# Minibinder variants against a clostridial eL8/eL30/eS12/Gadd45 domain protein

A surface that mixes aromatic and aliphatic side chains with amides and charged groups asks a binder to cover the greasy parts without stranding the polar ones. An 80-residue helical minibinder faced such a site on its target, a ribosomal protein eL8/eL30/eS12/Gadd45 domain-containing protein from Clostridia.

Target sequence: MPQPNKLTNAIGFAMKAGKLVSGDFSVEKLARSGKARLLLLDDAASANTKEKYQALSASKNVELIEISSLGNWIGKPGRMVAAVTDLNFTTMIKRANADANSAAGE

Starting binder: SPEDERKNPEIDKAIQKLVKKVDKILKKFEDAGKSEKARKAAIKALKKLFAAFIEKWKNTPVQLENLKEYKKYLLDAVDQ

All structures and binding effects here, however plausible, were computed rather than measured. Each candidate was made from and compared with the current lead, initially the starting binder.

## Candidate 1: Y70->V

Binder Y70, in helix 4, lay against target F13 and F89. The Y70->V variant had a predicted affinity similar to the current lead's and was not kept. Valine touched target N9 and F13 in a shifted pose, where new contacts from binder V19 and V22 may have offset those lost by D12 and I15.

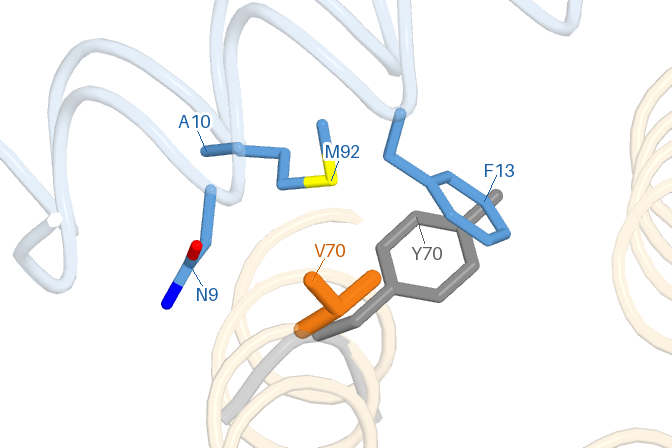
Y70->V near target N9, F13 and M92, with the old binder laid onto the new pose (old side chain gray, new orange, target residues blue). Throughout, dashed lines are the polar contacts of just the one model drawn; the text counts only contacts that most of the models share.

## Candidate 2: Y70->R

Arginine replaced the same tyrosine beside target F13 and F89. Introduced into the current lead, Y70->R produced a large loss in predicted binding. No reliable pose emerged. Since valine was tolerated, the likely trouble was placing a charge against aromatic rings.

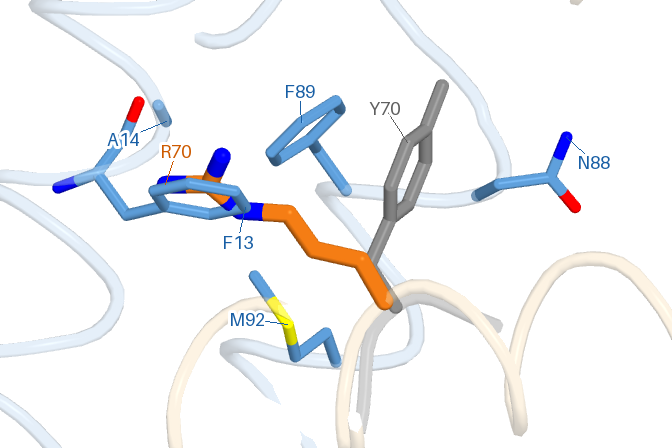
Y70->R laid onto the earlier pose, with target F13, F89 and M92.

## Candidate 3: Y73->W

Binder Y73, in helix 4, rested on target M92 and R95. Modeling suggested that, upon Y73->W, the binder retained about the same affinity, so tyrosine stayed. The larger ring also reached target N88 and T91, but tyrosine apparently covered the useful surface already.

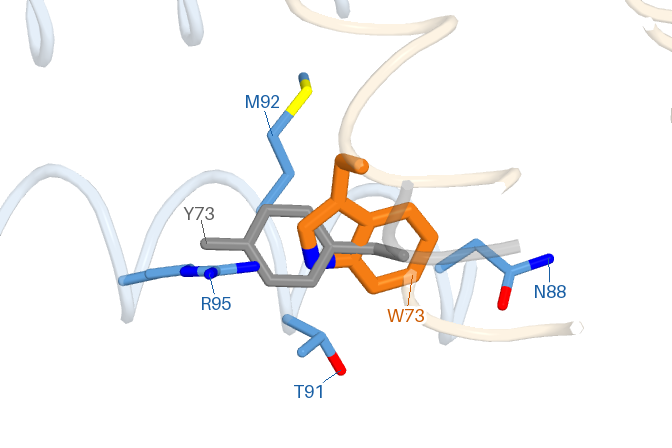
Y73->W with target N88, T91, M92 and R95.

## Candidate 4: E5->R

Binder E5, in helix 1, had no lasting contact with the target. With E5->R, predicted binding came out about equal to that of the current lead, which stood. Arginine found no partner either, probably why the charge reversal mattered little, although binder E69 stopped packing against target K6.

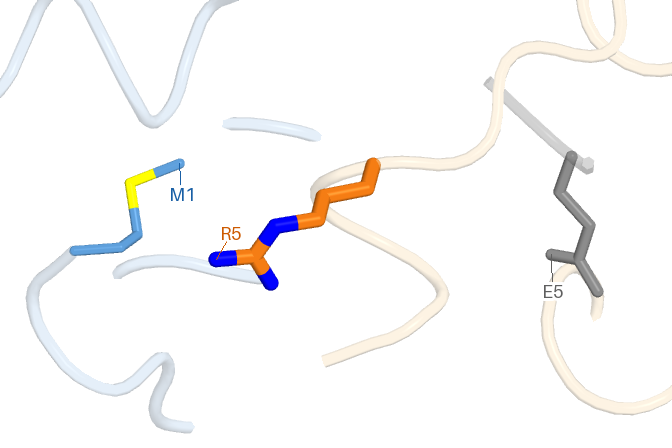
E5->R with target M1, the old binder laid onto the new pose.

## Candidate 5: Q16->D

Binder Q16, in helix 2, hydrogen-bonded to the backbone of target K16. Q16->D left a far weaker binder in the prediction, and the complex could not be placed with confidence. Aspartate is shorter, lacks glutamine's donor group and suits helices poorly, any of which might have contributed.

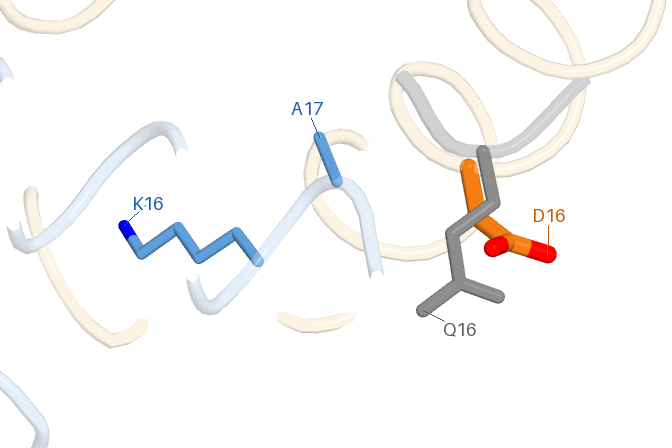
Q16->D with target K16 and A17.

## Candidate 6: V19->R

Binder V19, in helix 2, sat against target A17. Predicted affinity for the V19->R variant was far below the current lead's. There was no dependable pose to inspect, but a long, charged side chain probably could not fit where valine met alanine.

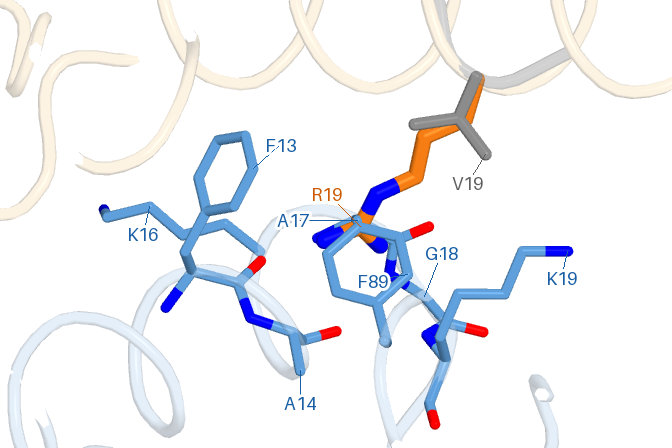
V19->R laid onto the earlier pose, with target F13, A17, K19 and F89.

## Candidate 7: D23->W

Binder D23, in helix 2, formed a salt bridge with target K19 while lying near the like charge of target D86. Introducing D23->W produced a steep drop in computed binding, with no convincing pose. Losing the ion pair and adding bulk at a polar spot presumably outweighed any relief from repulsion.

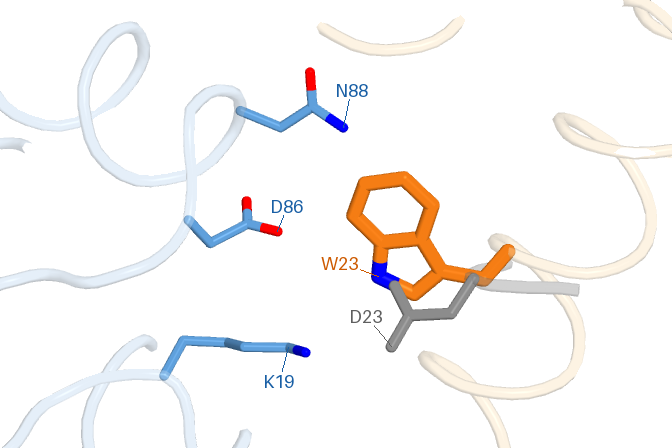
D23->W with target K19, D86 and N88.

## Candidate 8: L74->Y

Binder L74, in helix 4, leaned on target N88. Modeling suggested that the binder lost affinity upon L74->Y. Tyrosine met the same asparagine, so the contacts did not explain the loss; its rigid ring may have fitted less comfortably.

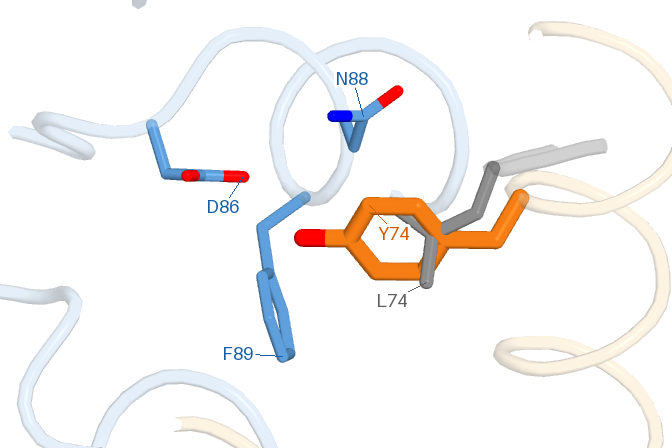
L74->Y with target D86, N88 and F89.

## Candidate 9: R6->K

Binder R6, in helix 1, only grazed target K16 and N72. With R6->K, modeled binding came out roughly level with the current lead, and arginine was retained. The lysine made no persistent contact, and binder E69 lost its packing against target K6. Both changes appeared to cost little.

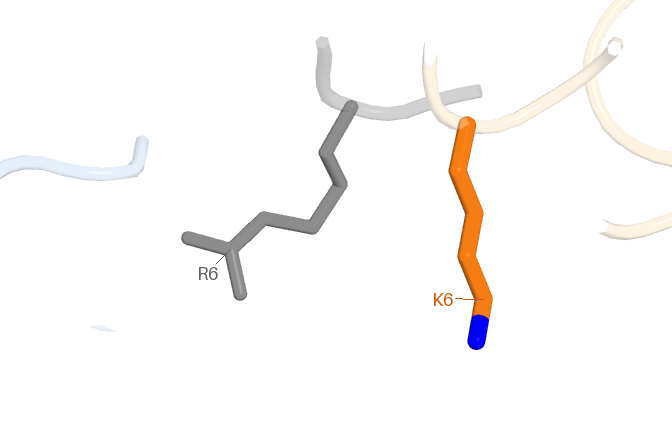
R6->K, the old binder laid onto the new pose, with no target residue near enough to draw.

## Candidate 10: L26->Y

Binder L26, in helix 2, brushed target N88. L26->Y left an about equally good binder by prediction and was not adopted. Tyrosine made no stable contact, suggesting a position at the margin of the interface.

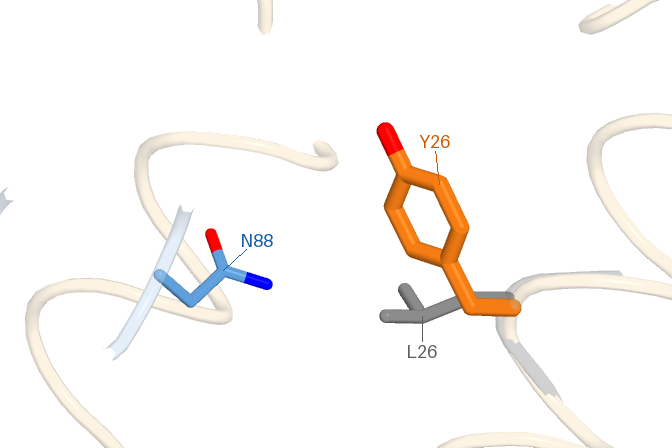
L26->Y with target N88.

## Candidate 11: D23->E

This mutation lengthened the binder's helix 2 acid, which paired with target K19 near target D86. The D23->E variant showed a computed affinity similar to the current lead's, so aspartate stayed. Glutamate preserved both the salt bridge and the nearby like charge, plausibly leaving their balance unchanged.

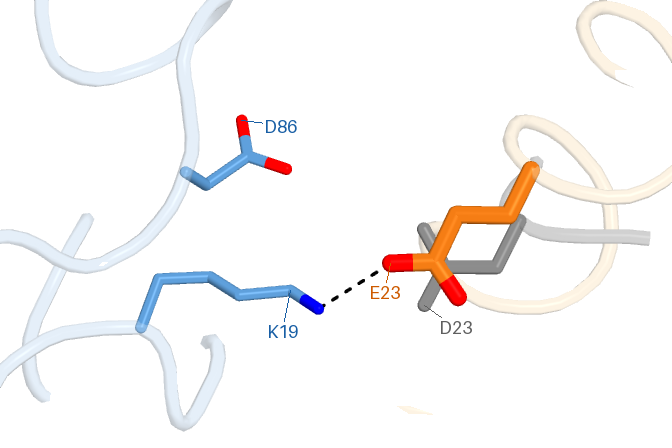
D23->E with target K19 and D86.

## Candidate 12: T60->H

Binder T60 lay in the loop before helix 4, without a regular partner on the target. Introduced into the current lead, T60->H produced a large gain in predicted binding and was carried forward. Histidine had no regular partner either, but binder V62 now met target N9, and binder N66 reached target M92. The effect was probably indirect, perhaps through the loop seating helix 4 better.

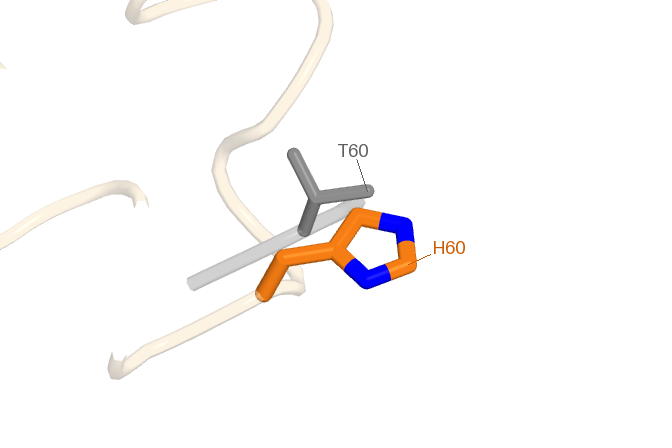
T60->H, with no target residue near enough to draw.

## Candidate 13: D23->E

In the current lead, now carrying H60, binder D23 still paired with target K19 near target D86. Modeling suggested that, upon D23->E, this binder lost affinity. Glutamate kept the same neighbors, leaving the difference unexplained by contacts. Its extra length, harmless earlier, may have been harder to accommodate in this background.

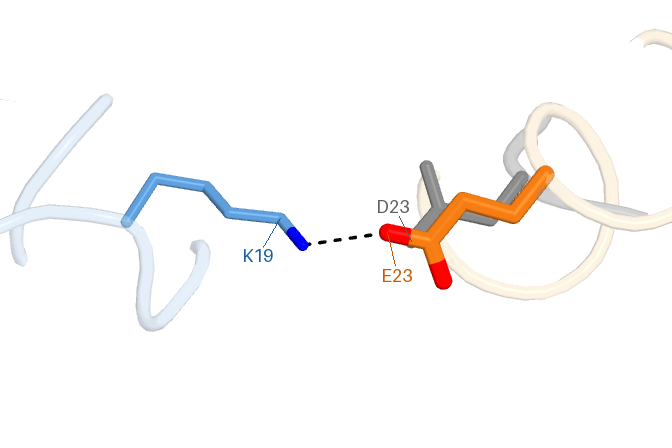
D23->E with target K19.

## Candidate 14: N66->I

Binder N66, in helix 4, hydrogen-bonded to the backbone of target N9 and nestled among target N9, F13 and M92. With N66->I, predicted binding came out far weaker than for the current lead. Isoleucine still touched target N9 and F13 but lost the hydrogen bond and M92. Binder L67 gained contact with target F13, while binder V62 left target N9 and binder E69 lost its salt bridge to target K6. The amide probably helped to position the helix.

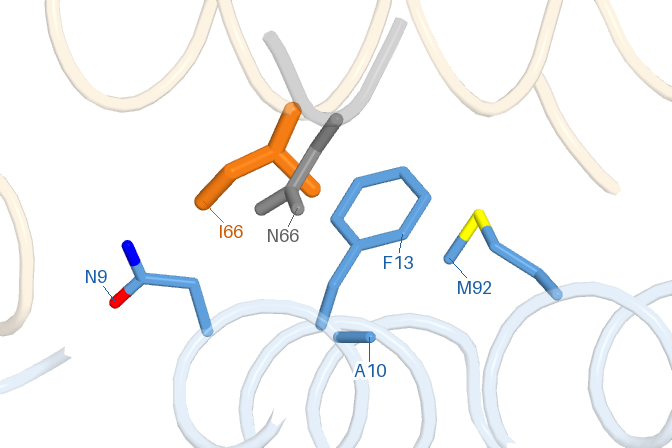
N66->I with target N9, A10, F13 and M92.

## Candidate 15: Q63->F

Binder Q63, early in helix 4, only skimmed target F13 in the current lead. Q63->F left a stronger binder in the prediction and was carried forward with H60. Phenylalanine settled against target F13, and this aromatic contact likely buried more nonpolar surface. The gain came even though binder Q16 lost its hydrogen bond to the target K16 backbone and binder N66 its packing against target N9. That hydrogen bond alone therefore seemed unlikely to explain the Q16->D result.

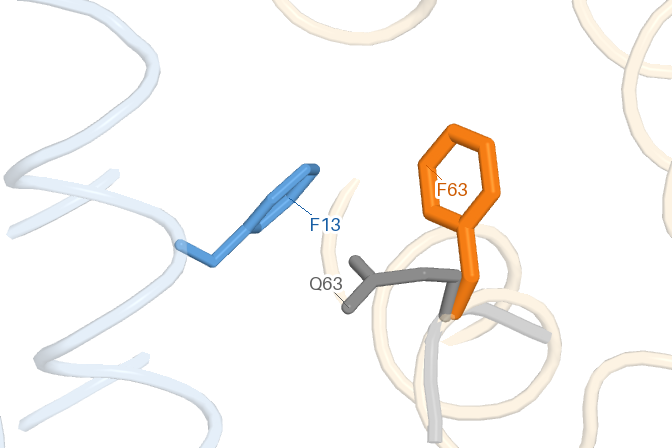
Q63->F with target F13.

## Candidate 16: A77->K

Binder A77, late in helix 4, made glancing contact with target N88. The A77->K variant had much lower predicted affinity than the current lead. Lysine touched that residue just as lightly, so the contacts offered no explanation, though its size or charge may have been unwelcome.

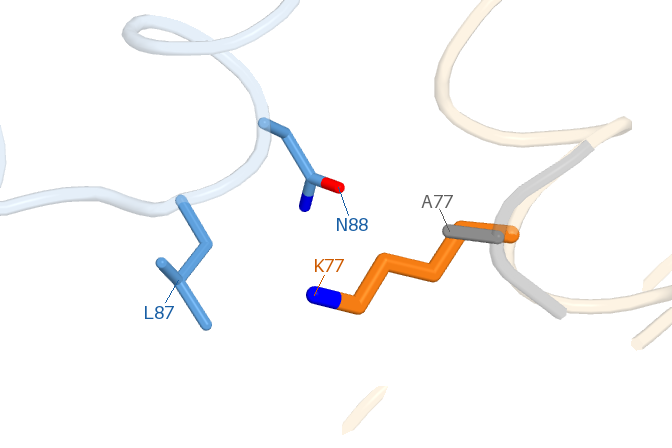
A77->K with target L87 and N88.

## Candidate 17: E65->S

Binder E65, in helix 4, scarcely reached target K6. Placed in the current lead, E65->S produced no net change in modeled binding and was set aside. Serine had no consistent contact, suggesting that the glutamate had contributed little despite the opposite charge nearby.

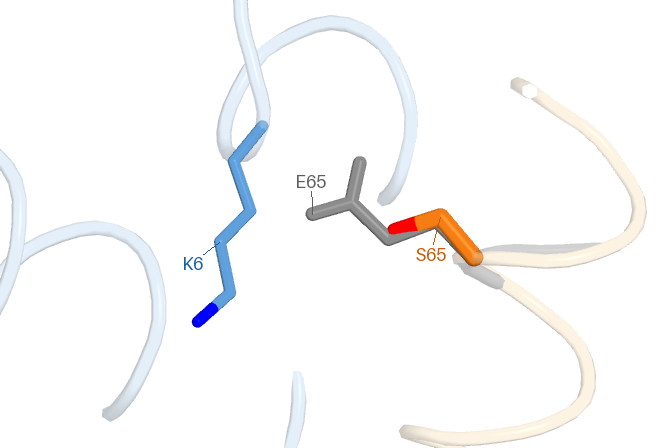
E65->S with target K6.

## Candidate 18: I15->Y

Binder I15, in helix 2, fitted against target F13, K16 and A17. Modeling suggested that the binder lost a great deal of affinity upon I15->Y. Tyrosine kept the first two contacts but lost A17. Binder F63 also came off target F13, and binder N66 and E69 came off target M92. New contacts, from binder V19 to target F13 and from binder E65 and N66 to target N9, did not compensate. The larger ring probably disturbed packing shared by the two helices.

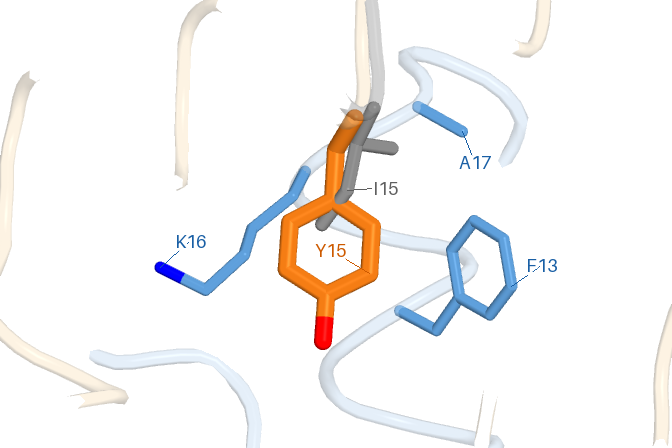
I15->Y with target F13, K16 and A17.

## Candidate 19: N66->Q

Binder N66 still hydrogen-bonded to the target N9 backbone and touched target F13 and M92. N66->Q left a weaker binder by prediction. Glutamine kept the hydrogen bond and target F13 but lost M92. Together with the isoleucine result, this suggested that both the amide and its reach mattered.

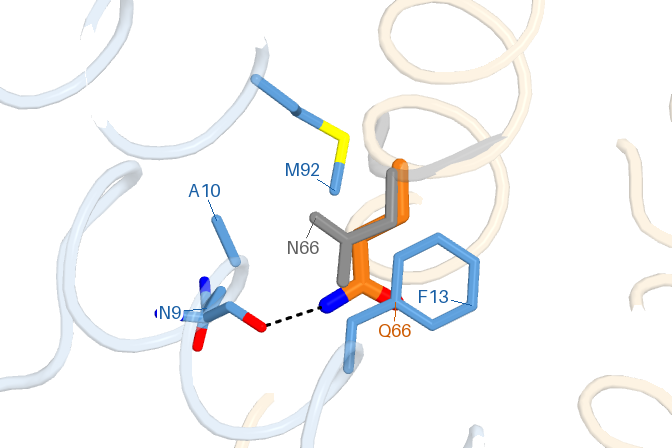
N66->Q with target N9, A10, F13 and M92.

## The resulting design

The best design carried T60->H and Q63->F. It was predicted to bind far better than the starting binder, with a confidently modeled interface.

Final binder: SPEDERKNPEIDKAIQKLVKKVDKILKKFEDAGKSEKARKAAIKALKKLFAAFIEKWKNHPVFLENLKEYKKYLLDAVDQ

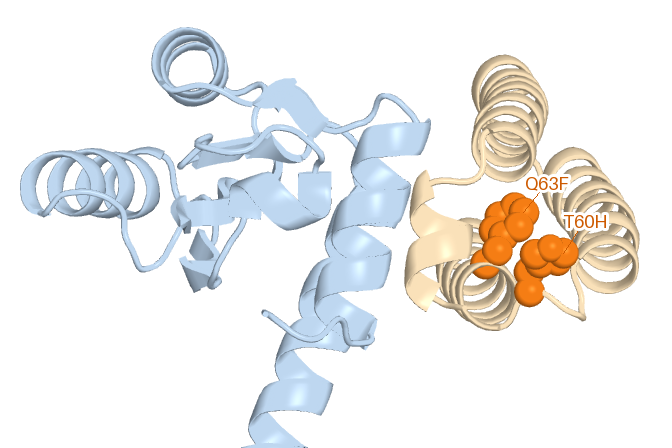
The whole final complex, with the target pale blue, the binder pale orange and the side chains changed by T60->H and Q63->F as orange spheres.

## What this target wanted from a binder

The predictions favored a nonpolar core built from binder helices 2 and 4 around target F13, A17 and F89. Compact aliphatic side chains suited binder positions 15 and 19, phenylalanine suited 63, and position 70 accepted tyrosine or valine. Alongside the core, they favored an aromatic ring at binder 73 over target M92 and R95, and leucine at binder 74 against target N88.

Polar contacts framed this patch. Asparagine was preferred at binder 66, where it bonded to the target N9 backbone, and binder D12, D23 and E69 paired with target K16, K19 and K6 respectively. Histidine at binder loop position 60 was strongly favored despite lacking a stable contact of its own.

On the binder, the predictions argued against arginine at 19 or 70, lysine at 77, aspartate at 16, and large rings at 15, 23 or 74. Once H60 was present, even one extra methylene at 23 or 66 lowered predicted affinity.